Target, an ABM domain-containing protein: MLLLLAQLQAKTAARGEVKTILERLVASTQDEAGNIFYAVHQQQDQPDNFMVYELYRDQAACDVHLQSEPVTAALQGMEALLENPPVITFCDTLAHTSMKA

Starting antibody Fv: VH: EVQLVQSGAEVKKPGESLKISCKGSGYSFRLFSMGWVRQMPGKGLEWMGLILPFNNNIEYSPSFQGQVTISADKSITTAYLQWSSLKASDTAMYYCARALGFRNLALASWGQGTLVTVSS VL: DIVMTQTPLSSPVTLGQPASISCRSSQSLVDRHGNNRLSWLQQRPGQPPRLLIYEASNRASGVPDRFSGSGAGTDFTLKISRVEAEDVGVYYCMQTLQFPLTFGGGTKVEIK

Folding the sequences together gives this model.
Amino acid sequence: MLLLLAQLQAKTAARGEVKTILERLVASTQDEAGNIFYAVHQQQDQPDNFMVYELYRDQAACDVHLQSEPVTAALQGMEALLENPPVITFCDTLAHTSMKA
Amino acid sequence: EVQLVQSGAEVKKPGESLKISCKGSGYSFRLFSMGWVRQMPGKGLEWMGLILPFNNNIEYSPSFQGQVTISADKSITTAYLQWSSLKASDTAMYYCARALGFRNLALASWGQGTLVTVSS
Amino acid sequence: DIVMTQTPLSSPVTLGQPASISCRSSQSLVDRHGNNRLSWLQQRPGQPPRLLIYEASNRASGVPDRFSGSGAGTDFTLKISRVEAEDVGVYYCMQTLQFPLTFGGGTKVEIK
């Protein structure tokens, strides 16, 4: 499994709009067979900061997501709303729990 | 479908400037590096450098550092290669090529090439 | 810089017979995940290059199964099981492990 961790810093005035765009990405990613899990987080003590936790079967599945129209549109729409370009980190998954209800 | 369309052939004199273009479509232009490759007449391929348009991160081959400028315009999904002062030795075919993945730099899609002829 | 050495420089082949192209790197191309960062490109006469193989052995989309890649570490091979007329051209290996990215010198495949 492959983790993509994306870190975004919204401009304060645009925080709500960034949140809405990221939540919409969750909805569009729901249908991707290669995505195992996709979650948007807001940092508690720095609410302009968002983290997107993305698990994929492999790099090829991740690249399918990154090439998709929803991702392309989201990045274009957020460009003026962020302080800096998103920071992207890739990790190998070493262990995980079973899914729980 | 992924397409890379390059600007047309150029005939120049030594000392002139030049900027050639490569327009990408059918993929997330911002998230996949665009490389530039030189092929001198009758010779092999030489990697010149690449740009990741997402953050304008540019890597040059040491052989081309300071010799050319690589850039991109995300709004029109176009990458550029430019010279401030051409030399006769710059006569070559120039290709743009898109990386296969965000982290996989295999050159998956190629432009048709731009022939640059620099003659005195 | 990682130096890529291809052999042979020219490979004349009878139509329908196999061809084999070797690529050797000056250092290991294995990344920290165990993947070999080696690709093979085909350049037909008068055409841009085309990706055939990535990560030493994976065929790119649309590449016929008569093309196969093998090898690991510093020694890699591209094989064409049955050469067809359309396979005439120059073949390049390329490493993508570290900058600067580097090509082999090329191997010309031609019909004799």

The site combines helical residues (Gln59, Asp63, Leu66, Gln67, Val71, Thr72, Leu75, Gln76, Glu79), strand residues (Leu2, Ile88, Phe90, Asp92) and the loop prolines Pro85 and Pro86. Target residues carry no prefix, while H: and L: mark the antibody's heavy and light chains, each numbered sequentially. In the starting design, CDR-H1 lies against the helical surface, CDR-H2 meets Pro86 and Ile88, CDR-H3 spans helix and strand, and CDR-L1 reaches Asp92. Every structure and every gain, loss or tie described here is computed rather than measured.

The variant H:F32Y/H:R103K ranks lower than the starting design, which remains the current lead. Originally, H:Phe32 in CDR-H1 rests against Leu66 and Gln67, and H:Arg103 in CDR-H3 against Phe90. The substitutions add a ring hydroxyl and replace a flat guanidinium group with an amine. The variant has no reliable pose, and the two effects cannot be separated.

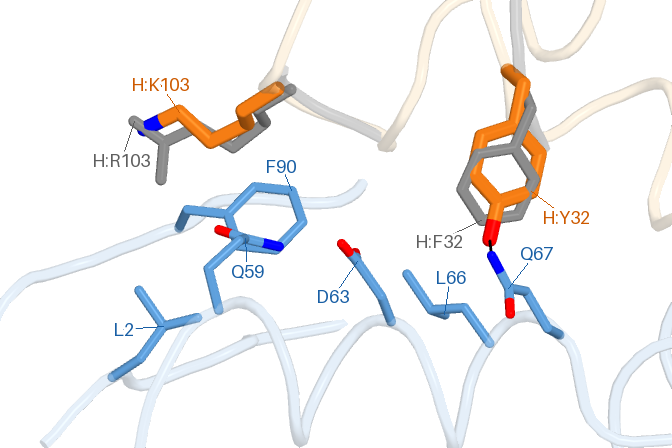
H:F32Y/H:R103K near Leu66, Gln67 and Phe90, with old side chains in gray, new ones in orange and target residues in blue. In every panel, a dashed line is a polar contact in that particular model; only those that persist from model to model count as bonds in the text.

H:R30M leaves the ranking about the same and is not kept. H:Arg30 in CDR-H1 lies along Gln76 and forms a salt bridge with Glu79, whereas the uncharged methionine only grazes Leu75. The salt bridge therefore seems dispensable, perhaps because the framework residue H:Lys74 also pairs with Glu79.

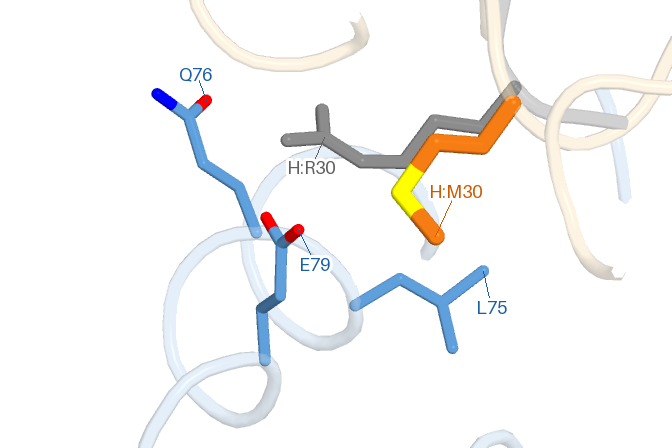
H:R30M with Leu75, Gln76 and Glu79.

With H:L31F/H:G101N, the antibody is less likely to bind, by the model, and the pair is dropped. In the current lead, H:Leu31 in CDR-H1 sits against the nonpolar Leu66 and Leu75, while H:Gly101 in CDR-H3 just brushes Asp63. Both substitutions add bulk, so crowding is possible, but the model cannot place the variant with confidence and neither change can be singled out.

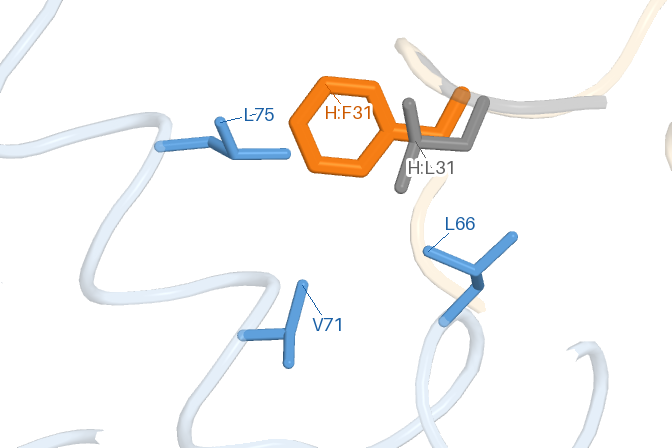
H:L31F with Leu66, Val71 and Leu75, the variant superimposed on the earlier design's pose.

H:G101T/H:F102Y is predicted to bind more weakly and is also set aside. Next to the glycine, H:Phe102 contacts Leu66, Ile88 and Phe90, and its backbone forms a hydrogen bond with Asp63. Threonine adds a branched side chain where there was none, and tyrosine brings a hydroxyl to a hydrophobic patch, where it might lose water without finding a partner. With no dependable pose, this pair alone does not show which change is costly.

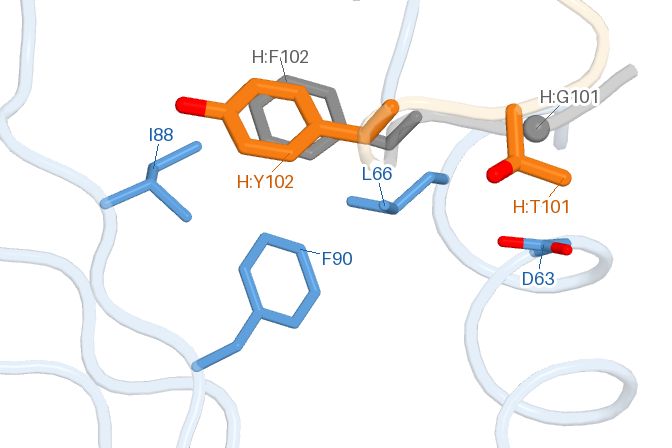
H:G101T/H:F102Y with Asp63, Leu66, Ile88 and Phe90.

The single substitution H:F102M ranks lower, leaving the current lead unchanged. Methionine is hydrophobic too, but offers a flexible chain in place of the flat ring that spans Leu66, Ile88 and Phe90. Its own contacts are uncertain because the pose is unresolved. The result suggests that this patch is sensitive to shape as well as to nonpolar character.

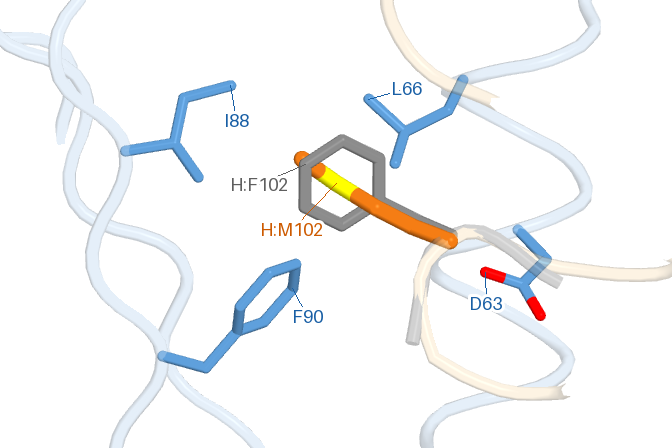
H:F102M with Asp63, Leu66, Ile88 and Phe90.

H:F54L is predicted to bind far more tightly and becomes the current lead. H:Phe54 in CDR-H2 touches both Pro86 and Ile88, whereas leucine keeps only Pro86; elsewhere, H:Arg30 gains contact with Leu75. The smaller nonpolar side chain may fit the proline loop more easily and let CDR-H1 settle against the helical surface. The contacts alone do not account for so large a gain.

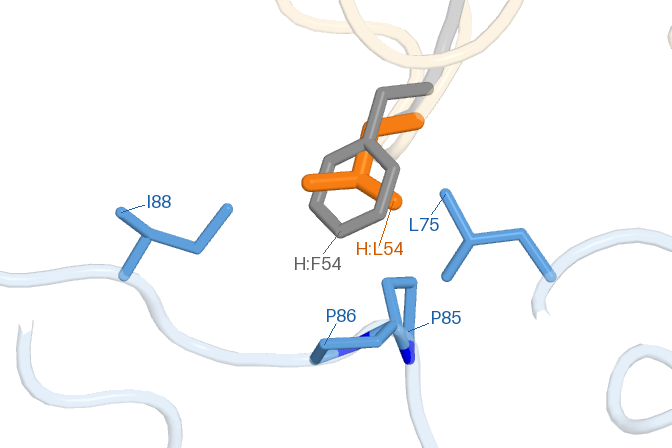
H:F54L with Leu75, Pro85, Pro86 and Ile88.

Adding H:S28N/H:F32L raises the ranking, and both substitutions are carried forward with H:F54L. In the preceding design, H:Ser28 in CDR-H1 hydrogen-bonds to the Leu66 backbone and leans on Gln67. The longer asparagine keeps that bond and trades the Gln67 contact for packing and a hydrogen bond with Thr72. H:Leu32 retains the phenylalanine's contact with Gln67 but not with Leu66, and the backbone bond from H:Phe102 to Asp63 is lost. The amide's reach or the reduced bulk at H:32 could be responsible, but neither is tested alone.

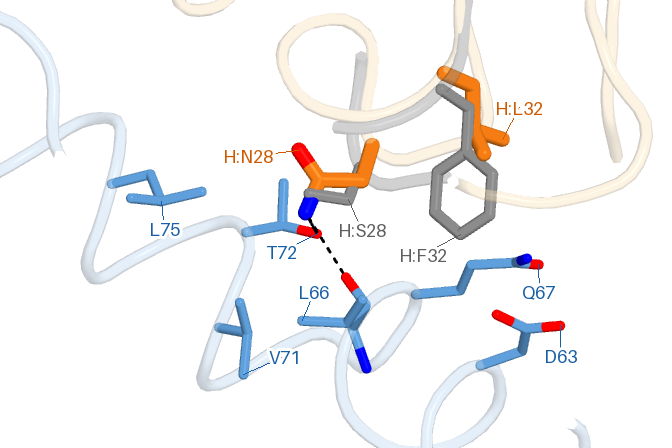
H:S28N/H:F32L with Asp63, Leu66, Gln67 and Thr72.

H:L32D ranks far lower than this new lead and is discarded. Aspartate replaces leucine's packing against Gln67 with a hydrogen bond, the H:Asn28 backbone also bonds to Gln67, and H:Arg103 gains packing against Gln59. However, three polar links disappear: H:Asn28 to Thr72, the H:Leu100 backbone to Gln67, and a salt bridge from L:Arg32 to Asp92. A plausible reading is that a partly buried carboxylate, facing a surface that already carries Asp63, costs more than its hydrogen bond returns.

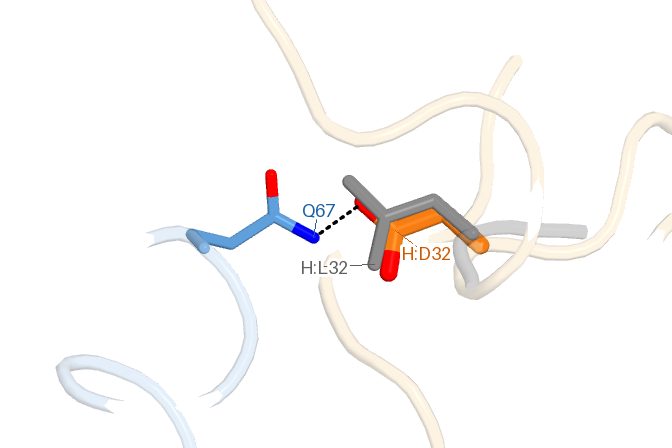
H:L32D with Gln67.

Predicted binding is essentially unchanged by H:L31I, so leucine stays. Leucine reaches both Leu66 and Leu75, while isoleucine, which branches closer to the backbone, meets only Leu66. H:Leu54 picks up contact with Leu75, which may compensate by keeping that nonpolar surface covered.

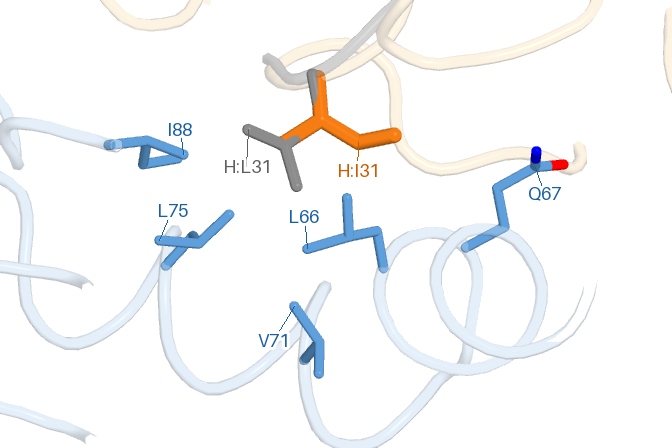
H:L31I with Leu66, Val71, Leu75 and Ile88.

H:L100V ranks about level with the current lead and is not adopted. H:Leu100 in CDR-H3 engages the target through a backbone hydrogen bond to Gln67. Valine makes no lasting contact, but H:Asn28 now lies against Gln67 and bonds to it through its own backbone. Gln67 appears to exchange one partner for another at little cost.

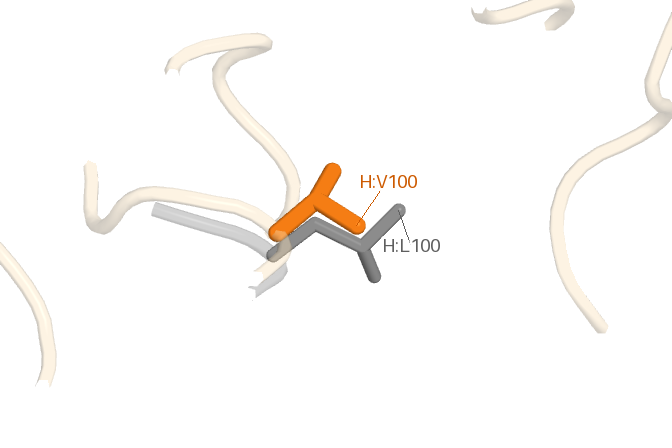
H:L100V, with no target residue near enough to be drawn.

By the model, H:R103W is much less likely to bind, and arginine is retained. H:Arg103 hydrogen-bonds to Gln59 and rests on Phe90, pairing a polar tip with a long side chain suited to packing. In the variant the antibody adopts a different pose, with tryptophan against Met78, Glu79, Leu82, Pro85 and Pro86. These contacts belong to another binding arrangement, which suggests that the bulky indole cannot fill arginine's role in the original one.

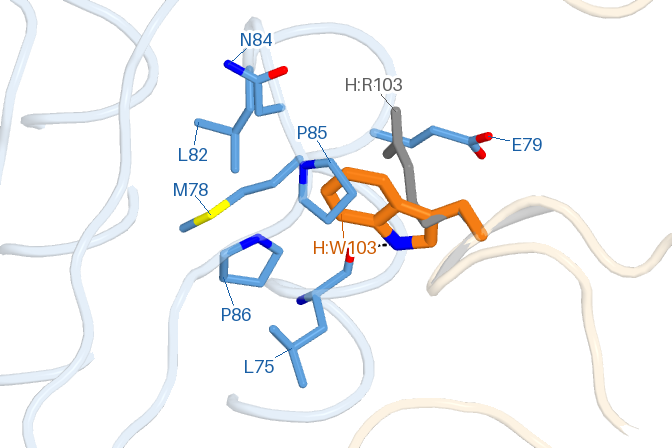
H:R103W with Met78, Glu79, Leu82, Pro85 and Pro86, the earlier antibody superimposed on the new pose.

H:G101T on its own is predicted to bind more tightly and joins the current lead. Glycine only skims Asp63 and Gln67, whereas threonine packs against Asp63 and may also stiffen the loop. Gln67 again loses its bond to the H:Leu100 backbone and gains packing and a backbone bond from H:Asn28. That exchange brought no benefit in H:L100V, so the threonine itself is the likelier source of the gain. The result also casts suspicion on the tyrosine in H:G101T/H:F102Y, although that pair was tested in a different background.

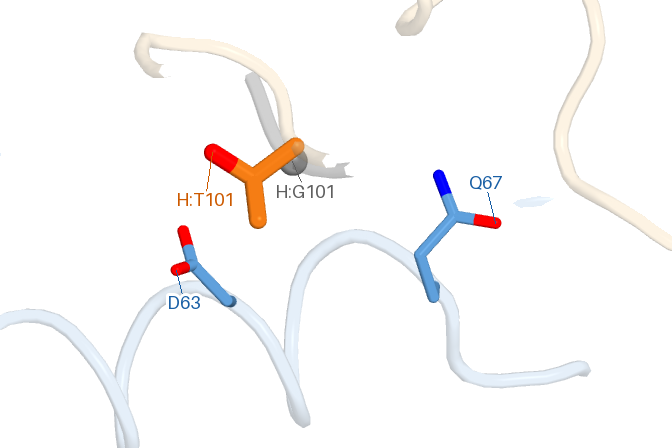
H:G101T with Asp63 and Gln67.

H:L54D lowers the ranking sharply and is not kept. Leucine sits against Pro86, but aspartate makes only glancing contact with Pro85 and Pro86. H:Asn28 also loses its packing and backbone bond with Gln67, and H:Lys74 its packing against Glu79. Proline rings offer a carboxylate no hydrogen-bond donor, so this position probably needs a nonpolar side chain, with leucine fitting better than the larger phenylalanine.

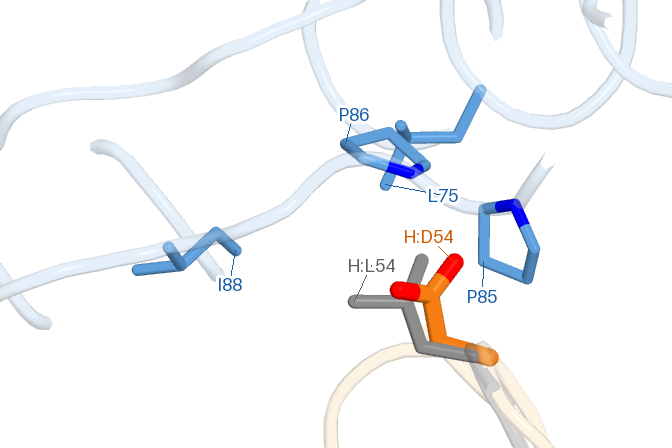
H:L54D with Leu75, Pro85, Pro86 and Ile88.

The variant H:N55M/H:R103I is predicted to bind far more weakly, and the current lead stands. Before the change, H:Asn55 in CDR-H2 contacts Pro85, while H:Arg103 engages Gln59 and Phe90. Methionine replaces a short amide with a longer nonpolar chain, and isoleucine lacks arginine's reach, charge and side-chain donors. No trustworthy pose emerges, so the loss cannot be assigned to either substitution.

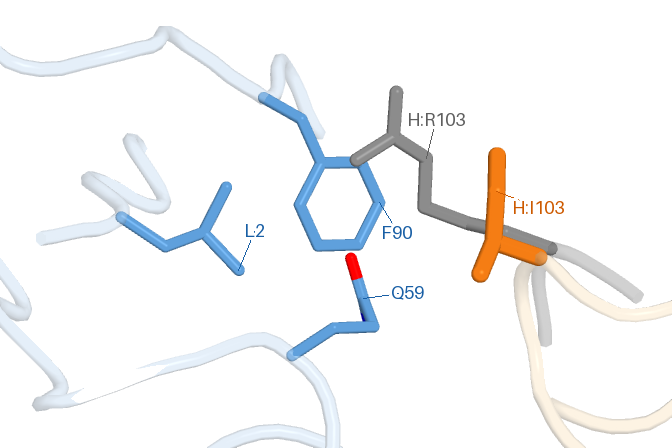
H:R103I with Leu2, Gln59 and Phe90.

H:F102W ranks lower, so phenylalanine remains. Tryptophan keeps the contacts with Ile88 and Phe90 but loses Leu66, and H:Lys74 no longer packs against Glu79. The larger ring system seems less able to bridge the helix and the strand, so being aromatic is apparently not enough here.

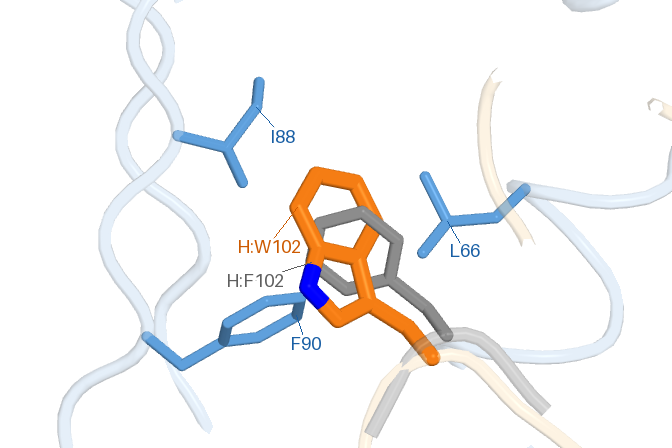
H:F102W with Leu66, Ile88 and Phe90.

The best design overall carries H:S28N/H:F32L/H:F54L/H:G101T. It ranks far higher than the starting design, and its interface is predicted with confidence.

Final antibody Fv: VH: EVQLVQSGAEVKKPGESLKISCKGSGYNFRLLSMGWVRQMPGKGLEWMGLILPLNNNIEYSPSFQGQVTISADKSITTAYLQWSSLKASDTAMYYCARALTFRNLALASWGQGTLVTVSS VL: DIVMTQTPLSSPVTLGQPASISCRSSQSLVDRHGNNRLSWLQQRPGQPPRLLIYEASNRASGVPDRFSGSGAGTDFTLKISRVEAEDVGVYYCMQTLQFPLTFGGGTKVEIK

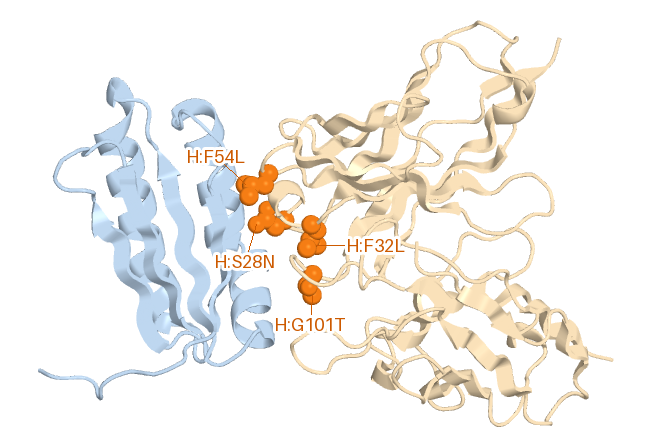
The whole final complex, with the target in pale blue, the antibody in pale orange and the side chains that differ from the start as orange spheres.

For this target, the predictions favor closely fitted nonpolar side chains over the patch formed by Leu66, Leu75, Pro86, Ile88 and Phe90. Phenylalanine at H:102 spans helix and strand and outranks both methionine and tryptophan. Leucine is strongly preferred at H:54, against Pro86, and either leucine or isoleucine serves at H:31, against Leu66.

Around that core, the model favors threonine at H:101 against Asp63, and asparagine at H:28 together with leucine at H:32, along Gln67 and Thr72. Arginine is the best-supported choice at H:103, between Gln59 and Phe90: every variant replacing it ranks lower, although only tryptophan is tested alone. Salt bridges link H:Arg30 and H:Lys74 to Glu79 and L:Arg32 to Asp92, but the one from H:Arg30 appears optional. The predictions argue most strongly against aspartate at H:32 or H:54, phenylalanine at H:54 and tryptophan at H:103.